# Side-chain replacements in a minibinder against a chemotaxis protein

Target, a chemotaxis protein: MIPEIEITCGGKYYFINSITVGQYKKYISLMEKNETAQITEAMFFNEKILQELLNNEVPIALIEKIDAIEFLTTIKTVHFIMQNVIMEKMLNVVEVQQIEKEPSAFDEYDRENGYEDDLEEDEDNRWKTCGEIIDRIVKIAIRILKNSYSQCMKEDIEELLDYLKFELDTINENQ

Starting binder: MFDFDKIFREVLGLDPDDDEEPVDDDVNESARRTKAKIYEKFGTKEEILEHFEKKARKILKDEDPELVDEFIEFFKKRFGL

This is the structural model for those sequences.
């Protein structure tokens, strides 16, 4: 459960207390663009990240007026959650998937897409690798939850990852 | 690429230990504490901005000066709102 993040914008309070799978994927996309961005673009991408986490309910023009200290503190917290808390949970799910198992639907999806190993050795493609990992996790989630891609995108990503780890651990223990 | 918080904290000489509390506390309260510490250390808004610019140029001396100017302008435009 992420902490509740309160932001003062335009004389009103807004809150971030949940990050959906879709919002996380958008974060990855913006961070990939940020890798080669100049400082002006990097600031705008961070403002867009915040707008996405506020469900696109706050105009960018208001986000651009957030106090500098509040903005930097908020963005630091967001990056920590995304890159440390959520990323660690993603890697834990992937590690459980890599433990010895019976042939699974995940293997079937990889064969369908022509992938056997989605890791890249390119140092500049961290966010591309992260995107490939979350895509694999979404495929696993759709199969286990028997939901649609669209429904998966609306799930809280921490809750989804915790559930998937529990299910995969249970599967491995029954073997 | 740009770790703005790290650069910002280095420029203002803020203790990294303050970072660990924001994860457990209200982020807004952490920001207010940080702003209070900055005013306590430097005094007035004018002194804060003058110090920020001077230190930012020194710490970021190897960066493109135009990019350093943009970073300083971001802080100046939005500080104290």
């Amino acid at each position: 459960m992420i902490p509740e993040i309160e932001i003062t914008c335009g004389g009103k309070y807004y809150f971030i207390n949940s990050i959906t799978v879709g919002q996380y994927k958008k974060y990855i996309s913006l961070m990939e663009k940020n890798e080669t961005a100049q400082i002006t673009e990097a600031m705008f991408f961070n403002e867009k990240i915040l707008q996405e986490l506020l469900n696109n309910e706050v105009p960018i023009a208001l986000i651009e007026k957030i106090d500098a200290i509040e903005f930097l503190t908020t963005i630091k917290t967001v990056h920590f959650i995304m890159q440390n808390v959520i990323m660690e949970k993603m890697l834990n799910v992937v590690e459980v998937q890599q433990i010895e198992k019976e042939p699974s639907a995940f293997d079937e999806y990889d064969r369908e897409n022509g992938y056997e190993d989605d890791l890249e050795e390119d140092e500049d493609n961290r966010w591309k690798t992260c995107g490939e990992i979350i895509d694999r996790i979404v495929k696993i989630a759709i199969r286990i939850l028997k939901n649609s891609y669209s429904q998966c995108m609306k799930e809280d990503i921490e809750e989804l990852l915790d559930y998937l780890k529990f299910e995969l651990d249970t599967i491995n223990e029954n073997q | 690429m740009f770790d703005f918080d790290k650069i910002f904290r280095e420029v203002l000489g803020l203790d990294p230990d303050d970072d660990e509390e924001p994860v457990d506390d209200d982020v807004n309260e952490s920001a207010r504490r940080t702003k209070a510490k900055i005013y306590e250390k430097f005094g007035t808004k004018e002194e804060i901005l003058e110090h920020f610019e001077k230190k930012a140029r020194k710490i970021l001396k190897d960066e493109d000066p135009e990019l350093v100017d943009e970073f300083i302008e971001f802080f100046k435009k939005r500080f104290g709102l």

All structures were computer models, and their effects on binding were predicted, not measured.

## 1. D5N+R78M

Binder Asp5 rested against target Lys76. Binder Arg78 formed a salt bridge with target Glu47 and hydrogen bonds to the backbone of Ile63, Glu64, Ile66 and Ala68.

The mutant ranked far lower than the starting design and could not be placed reliably on the target. Methionine lacks arginine's charge and side-chain hydrogen-bond donors, a likely cause, although neither replacement was tested alone.

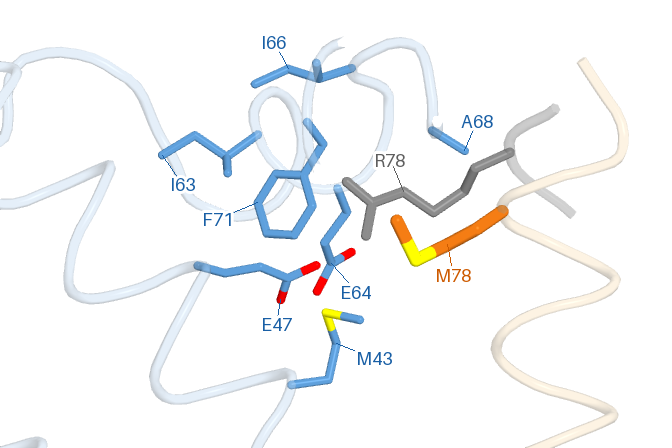
R78M near target Glu47, Ile63, Glu64 and Ile66, with the old side chain gray, the new one orange and target residues blue. Only one of the repeated predictions is pictured each time, with dashes for its possible hydrogen bonds; a bond that most other predictions lack is treated as absent in the text.

## 2. L67E

Leu67, in the binder's fifth helix, lay against target Gln38.

The modelled interaction got stronger, and this mutant became the parent sequence. Glu67 kept that contact and hydrogen-bonded to the backbone of target Ile39 and Thr40 and to the Thr40 side chain. Its carboxylate probably suited the exposed amide groups at the start of that target helix.

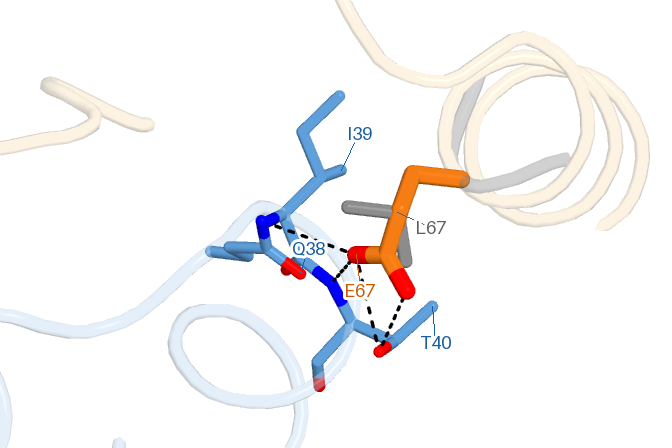
L67E beside target Gln38, Ile39 and Thr40.

## 3. S30Q

Ser30, in the binder's third helix, only grazed target Thr73.

The ranking hardly moved, so the parent sequence stayed. Glutamine made fuller contact with Thr73, apparently to little benefit.

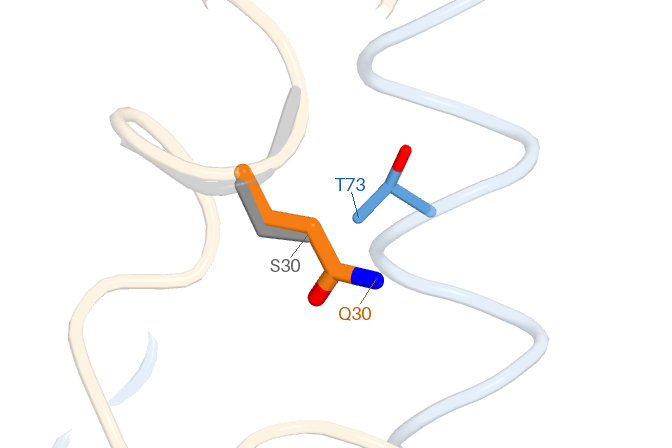
S30Q beside target Thr73.

## 4. F79V+G80N

In the binder's terminal loop, Phe79 leaned on target Ile69, and the Gly80 backbone hydrogen-bonded to target Asp67.

This pair was far inferior by the score and was dropped. Val79 merely brushed target Asp67 and Ala68, while Asn80 kept the hydrogen bond. Binder Ala31 also lost target Ile69, and binder Leu81 lost target Lys65. Removing glycine's backbone freedom may have disturbed the loop, but its effect was not isolated.

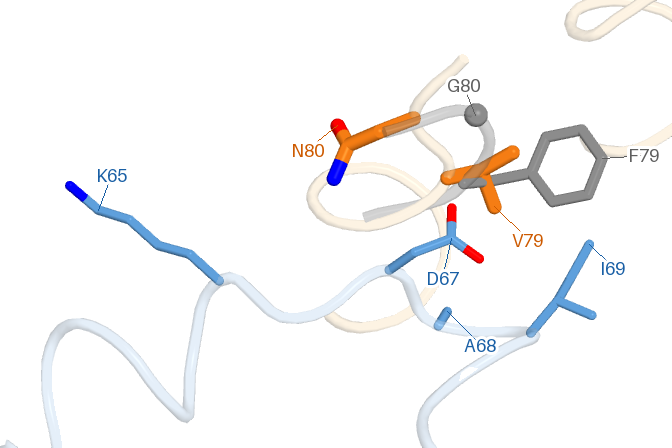
F79V+G80N near target Lys65, Asp67, Ala68 and Ile69.

## 5. F4I+K35R+E67L+F74A

Binder Phe4 and Phe74 both touched target Met43 and Phe71, with Phe4 also reaching Leu72. Binder Lys35 formed a salt bridge with target Asp67, and binder Glu67 hydrogen-bonded to target Ile39 and Thr40.

The modelled interaction got much weaker, and the binder shifted position. Ile4 touched only target Ala42, Ala74 had no lasting contact, and Leu67 lost the hydrogen bonds. Arg35 traded the salt bridge for a hydrogen bond to target Thr73. Polar and hydrophobic losses probably added up, and none of the replacements was kept.

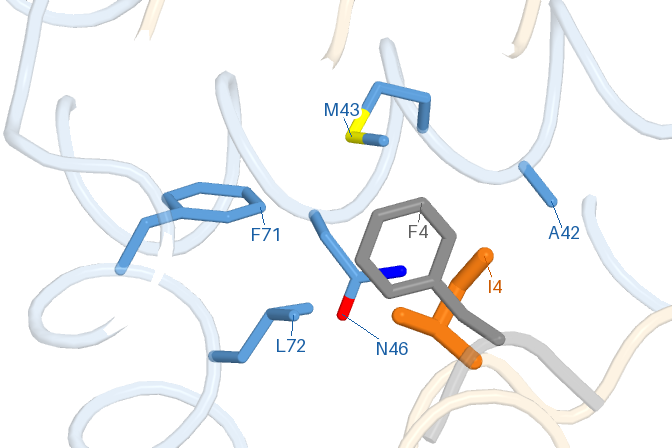
F4I among target Ala42, Met43, Phe71 and Leu72.

## 6. D19V

Asp19 sat in a binder loop without a steady partner on the target.

The mutant ranked lower and was set aside. Val19 reached target Lys76, and binder Arg9 no longer sat near that like charge. These seemingly helpful changes did not explain the decline.

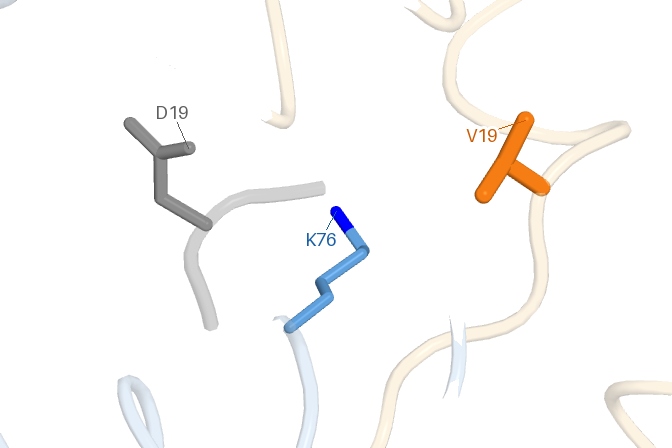
D19V beside target Lys76.

## 7. F4M+R9K+L60M+F71L

In the binder's first helix, Phe4 contacted target Met43, Phe71 and Leu72, and Arg9 lay near target Lys76. Binder Phe71 pressed on target Ile39, which binder Leu60 only skimmed.

Together the replacements ranked far below the parent sequence. Met4 touched target Met43, Leu72 and Ile75, and Leu71 touched target Ile39 and Met43. Lys9 had no stable partner, and Met60 stayed peripheral. Binder Val27 lost target Thr73 and Thr74, and binder Asn28 lost its hydrogen bond to target Glu6. A loosened third helix may have been the cost, though no single replacement could be blamed.

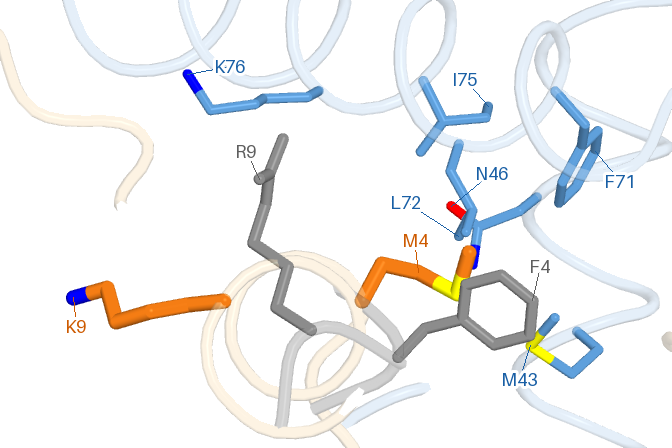
F4M+R9K near target Met43, Leu72, Ile75 and Lys76.

## 8. D19I

Binder Asp19, still in place in its loop, had no persistent target contact.

The modelled interaction was essentially unchanged, and aspartate was retained. Isoleucine found no partner either. Because it also removed the negative charge, charge loss alone seemed unlikely to explain the valine result.

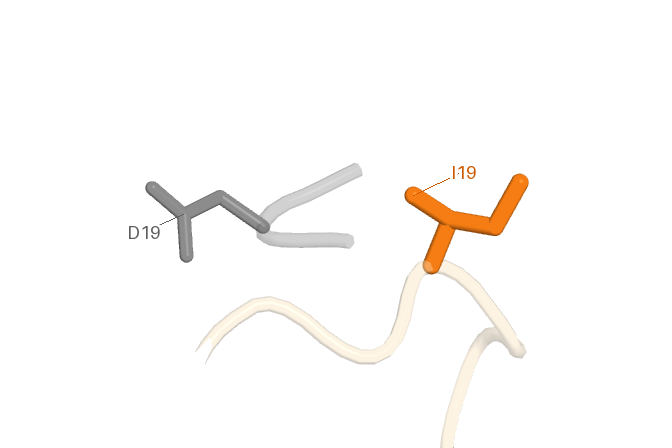
D19I, with no target residue near enough to draw.

## 9. D17E+A31K+F71L+L81V

Binder Asp17 had no regular partner, while binder Ala31 sat against target Ile69 and Glu70. Binder Phe71 touched target Ile39. The binder's last residue, Leu81, contacted target Lys65 and Asp67, bonding to the latter through its backbone.

By the score, the mutant was inferior, and it was discarded. Lys31 gained a salt bridge with target Glu70 and hydrogen bonds to Thr74 and the Glu6 backbone, and Leu71 added target Met43. However, Glu17 and Val81 held no contacts, and binder Val27 left target Thr73 and Thr74. The new polar bonds perhaps failed to repay the lost packing.

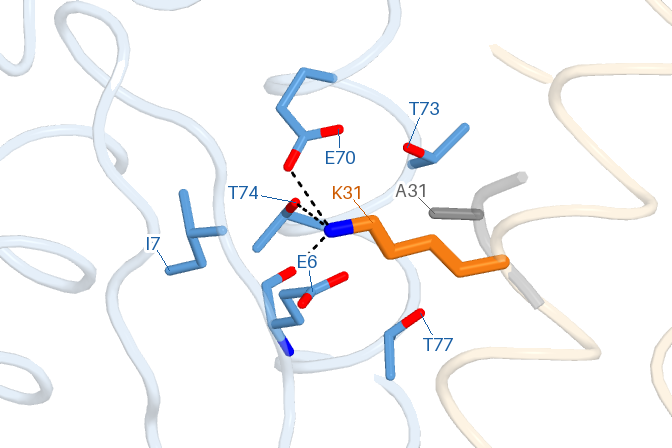
A31K among target Glu6, Glu70, Thr73 and Thr74.

## 10. F4L

Binder Phe4 occupied the hydrophobic patch of target Met43, Phe71 and Leu72.

The mutant ranked level with the parent sequence and was not adopted. Leu4 kept only the Met43 contact, suggesting that the aromatic ring was dispensable.

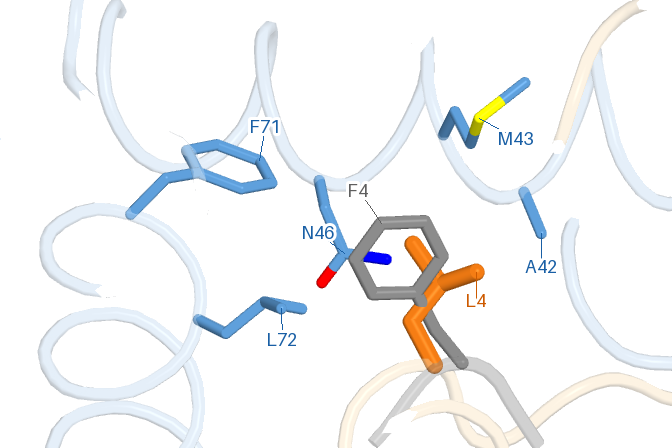
F4L facing target Met43, Phe71 and Leu72.

## 11. D5Y+D25Y+V27P+N28K

Binder Asp5 lightly touched target Leu72 and Lys76, and binder Asp25 just reached target Pro3. In the binder's third helix, Val27 lay against target Ile5, Thr73, Thr74 and Thr77, and Asn28 hydrogen-bonded to target Glu6.

This combination ranked higher and became the parent sequence. Tyr5 settled against target Leu72 and Lys76, and Tyr25 against target Pro3 and Phe80. Pro27 contacted target Thr73 and Thr74, its backbone hydrogen-bonding to Thr73. Lys28 formed a salt bridge with target Glu6 and a hydrogen bond to Thr8, and touched Glu70. Broader aromatic packing and complementary charge plausibly helped, but the credit belonged to the set.

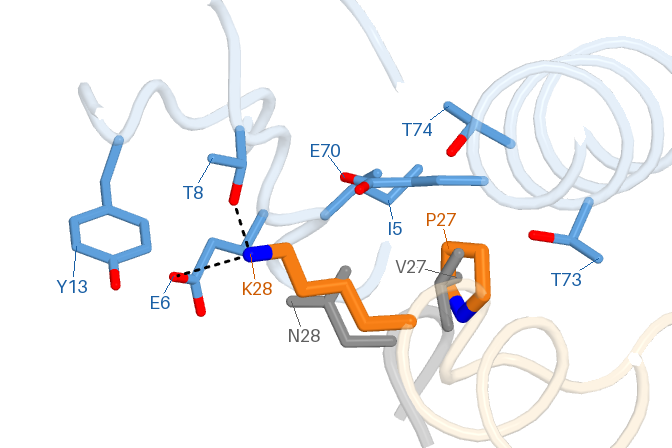
V27P+N28K near target Glu6, Thr8, Glu70, Thr73 and Thr74.

## 12. L60I

Leu60, in the binder's fourth helix, made marginal contact with target Ile39.

No real change in rank followed, so leucine stayed. The isoleucine was equally marginal, probably too peripheral for its branching to matter.

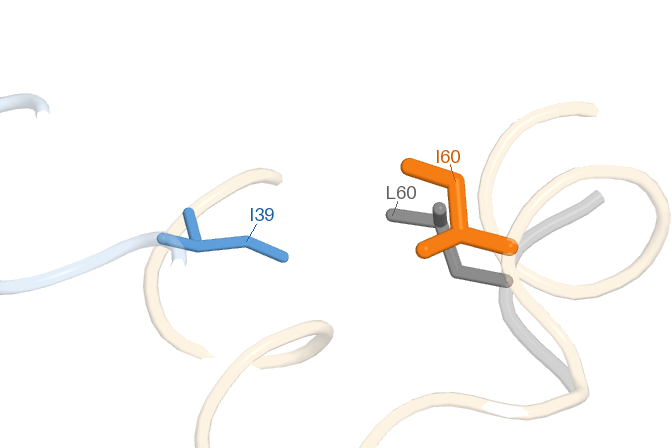
L60I beside target Ile39.

## 13. F4L

In the updated parent sequence, binder Phe4 rested on target Met43 and Leu72.

The modelled interaction again held steady, and phenylalanine remained. Leu4 touched target Ala42, Met43 and Ile75, apparently covering the patch comparably well.

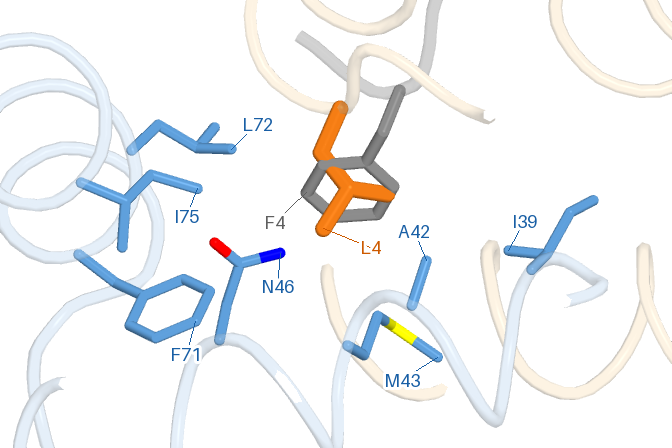
F4L among target Ala42, Met43, Leu72 and Ile75.

## 14. V23S

Val23, in the binder's second helix, contacted target Thr77 and Phe80.

The mutant was about equal by the score and was not carried forward. Ser23 lost both contacts, but binder Tyr25 picked up target Thr77, possibly compensating.

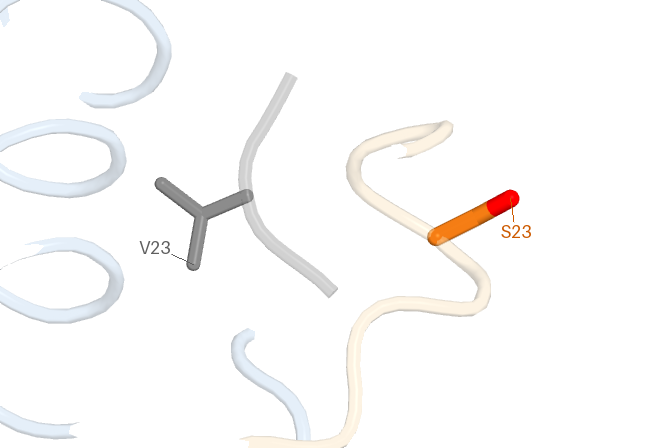
V23S, with no target residue within drawing range.

## 15. D24L+F79V

Asp24, in the binder's second helix, hydrogen-bonded through its backbone to target Thr77. Binder Phe79 lay against target Ile69.

The pair proved superior by the score and was kept. Leu24 preserved the backbone bond and added contacts with target Lys76 and Phe80, while Val79 still reached target Ile69. Binder Met1 gained target Glu35 and Trp127, and binder Val23 lost its contacts. Leucine's nonpolar surface may have helped, though it was not tested alone. Valine's acceptability here cast suspicion on G80N in mutant 4, although the surrounding sequence differed.

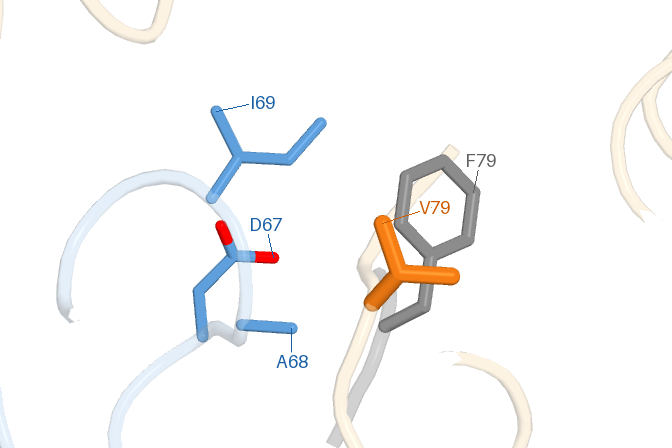
F79V beside target Asp67, Ala68 and Ile69.

## The best design and what the predictions favored

Best design: MFDFYKIFREVLGLDPDDDEEPVLYDPKESARRTKAKIYEKFGTKEEILEHFEKKARKILKDEDPEEVDEFIEFFKKRVGL

It carried D5Y+D24L+D25Y+V27P+N28K+L67E+F79V and ranked far higher than the start, with a confidently predicted interface.

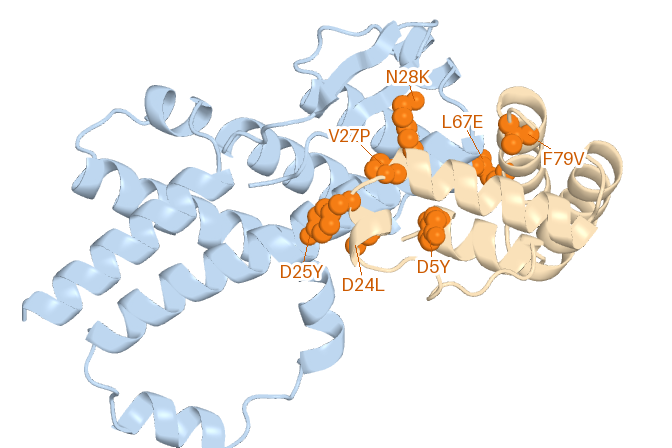
The final complex, with the target pale blue, the binder pale orange and the side chains that differ from the start as orange spheres.

The predictions favored a hydrophobic center. Binder Phe4, Phe71 and Phe74 gathered around target Met43, with leucine also tolerated at position 4. Binder Phe8, Ala31, Phe75 and Val79 surrounded target Ile69.

Polar anchors flanked this center. The clearest preference, shown by a single replacement, was for glutamate at binder position 67, bonding to target Ile39 and Thr40. Evidence from combined replacements supported keeping binder Arg78 for target Glu47 and nearby backbone, and binder Lys35 and Gly80 for target Asp67. Also favored in combination were binder Tyr5, Leu24 and Tyr25 across the target's Lys76 and Phe80 surface, binder Pro27 against target Thr73, and a positive binder Lys28 near target Glu6 and Glu70.

The predictions disfavored combinations that removed the anchors, shrank binder Phe74 to alanine, or pulled binder position 27 away from target Thr73 and Thr74, as both mutants containing F71L did. The replacements tried singly at binder positions 19, 23, 30 and 60 offered no predicted gain, even when they added a contact.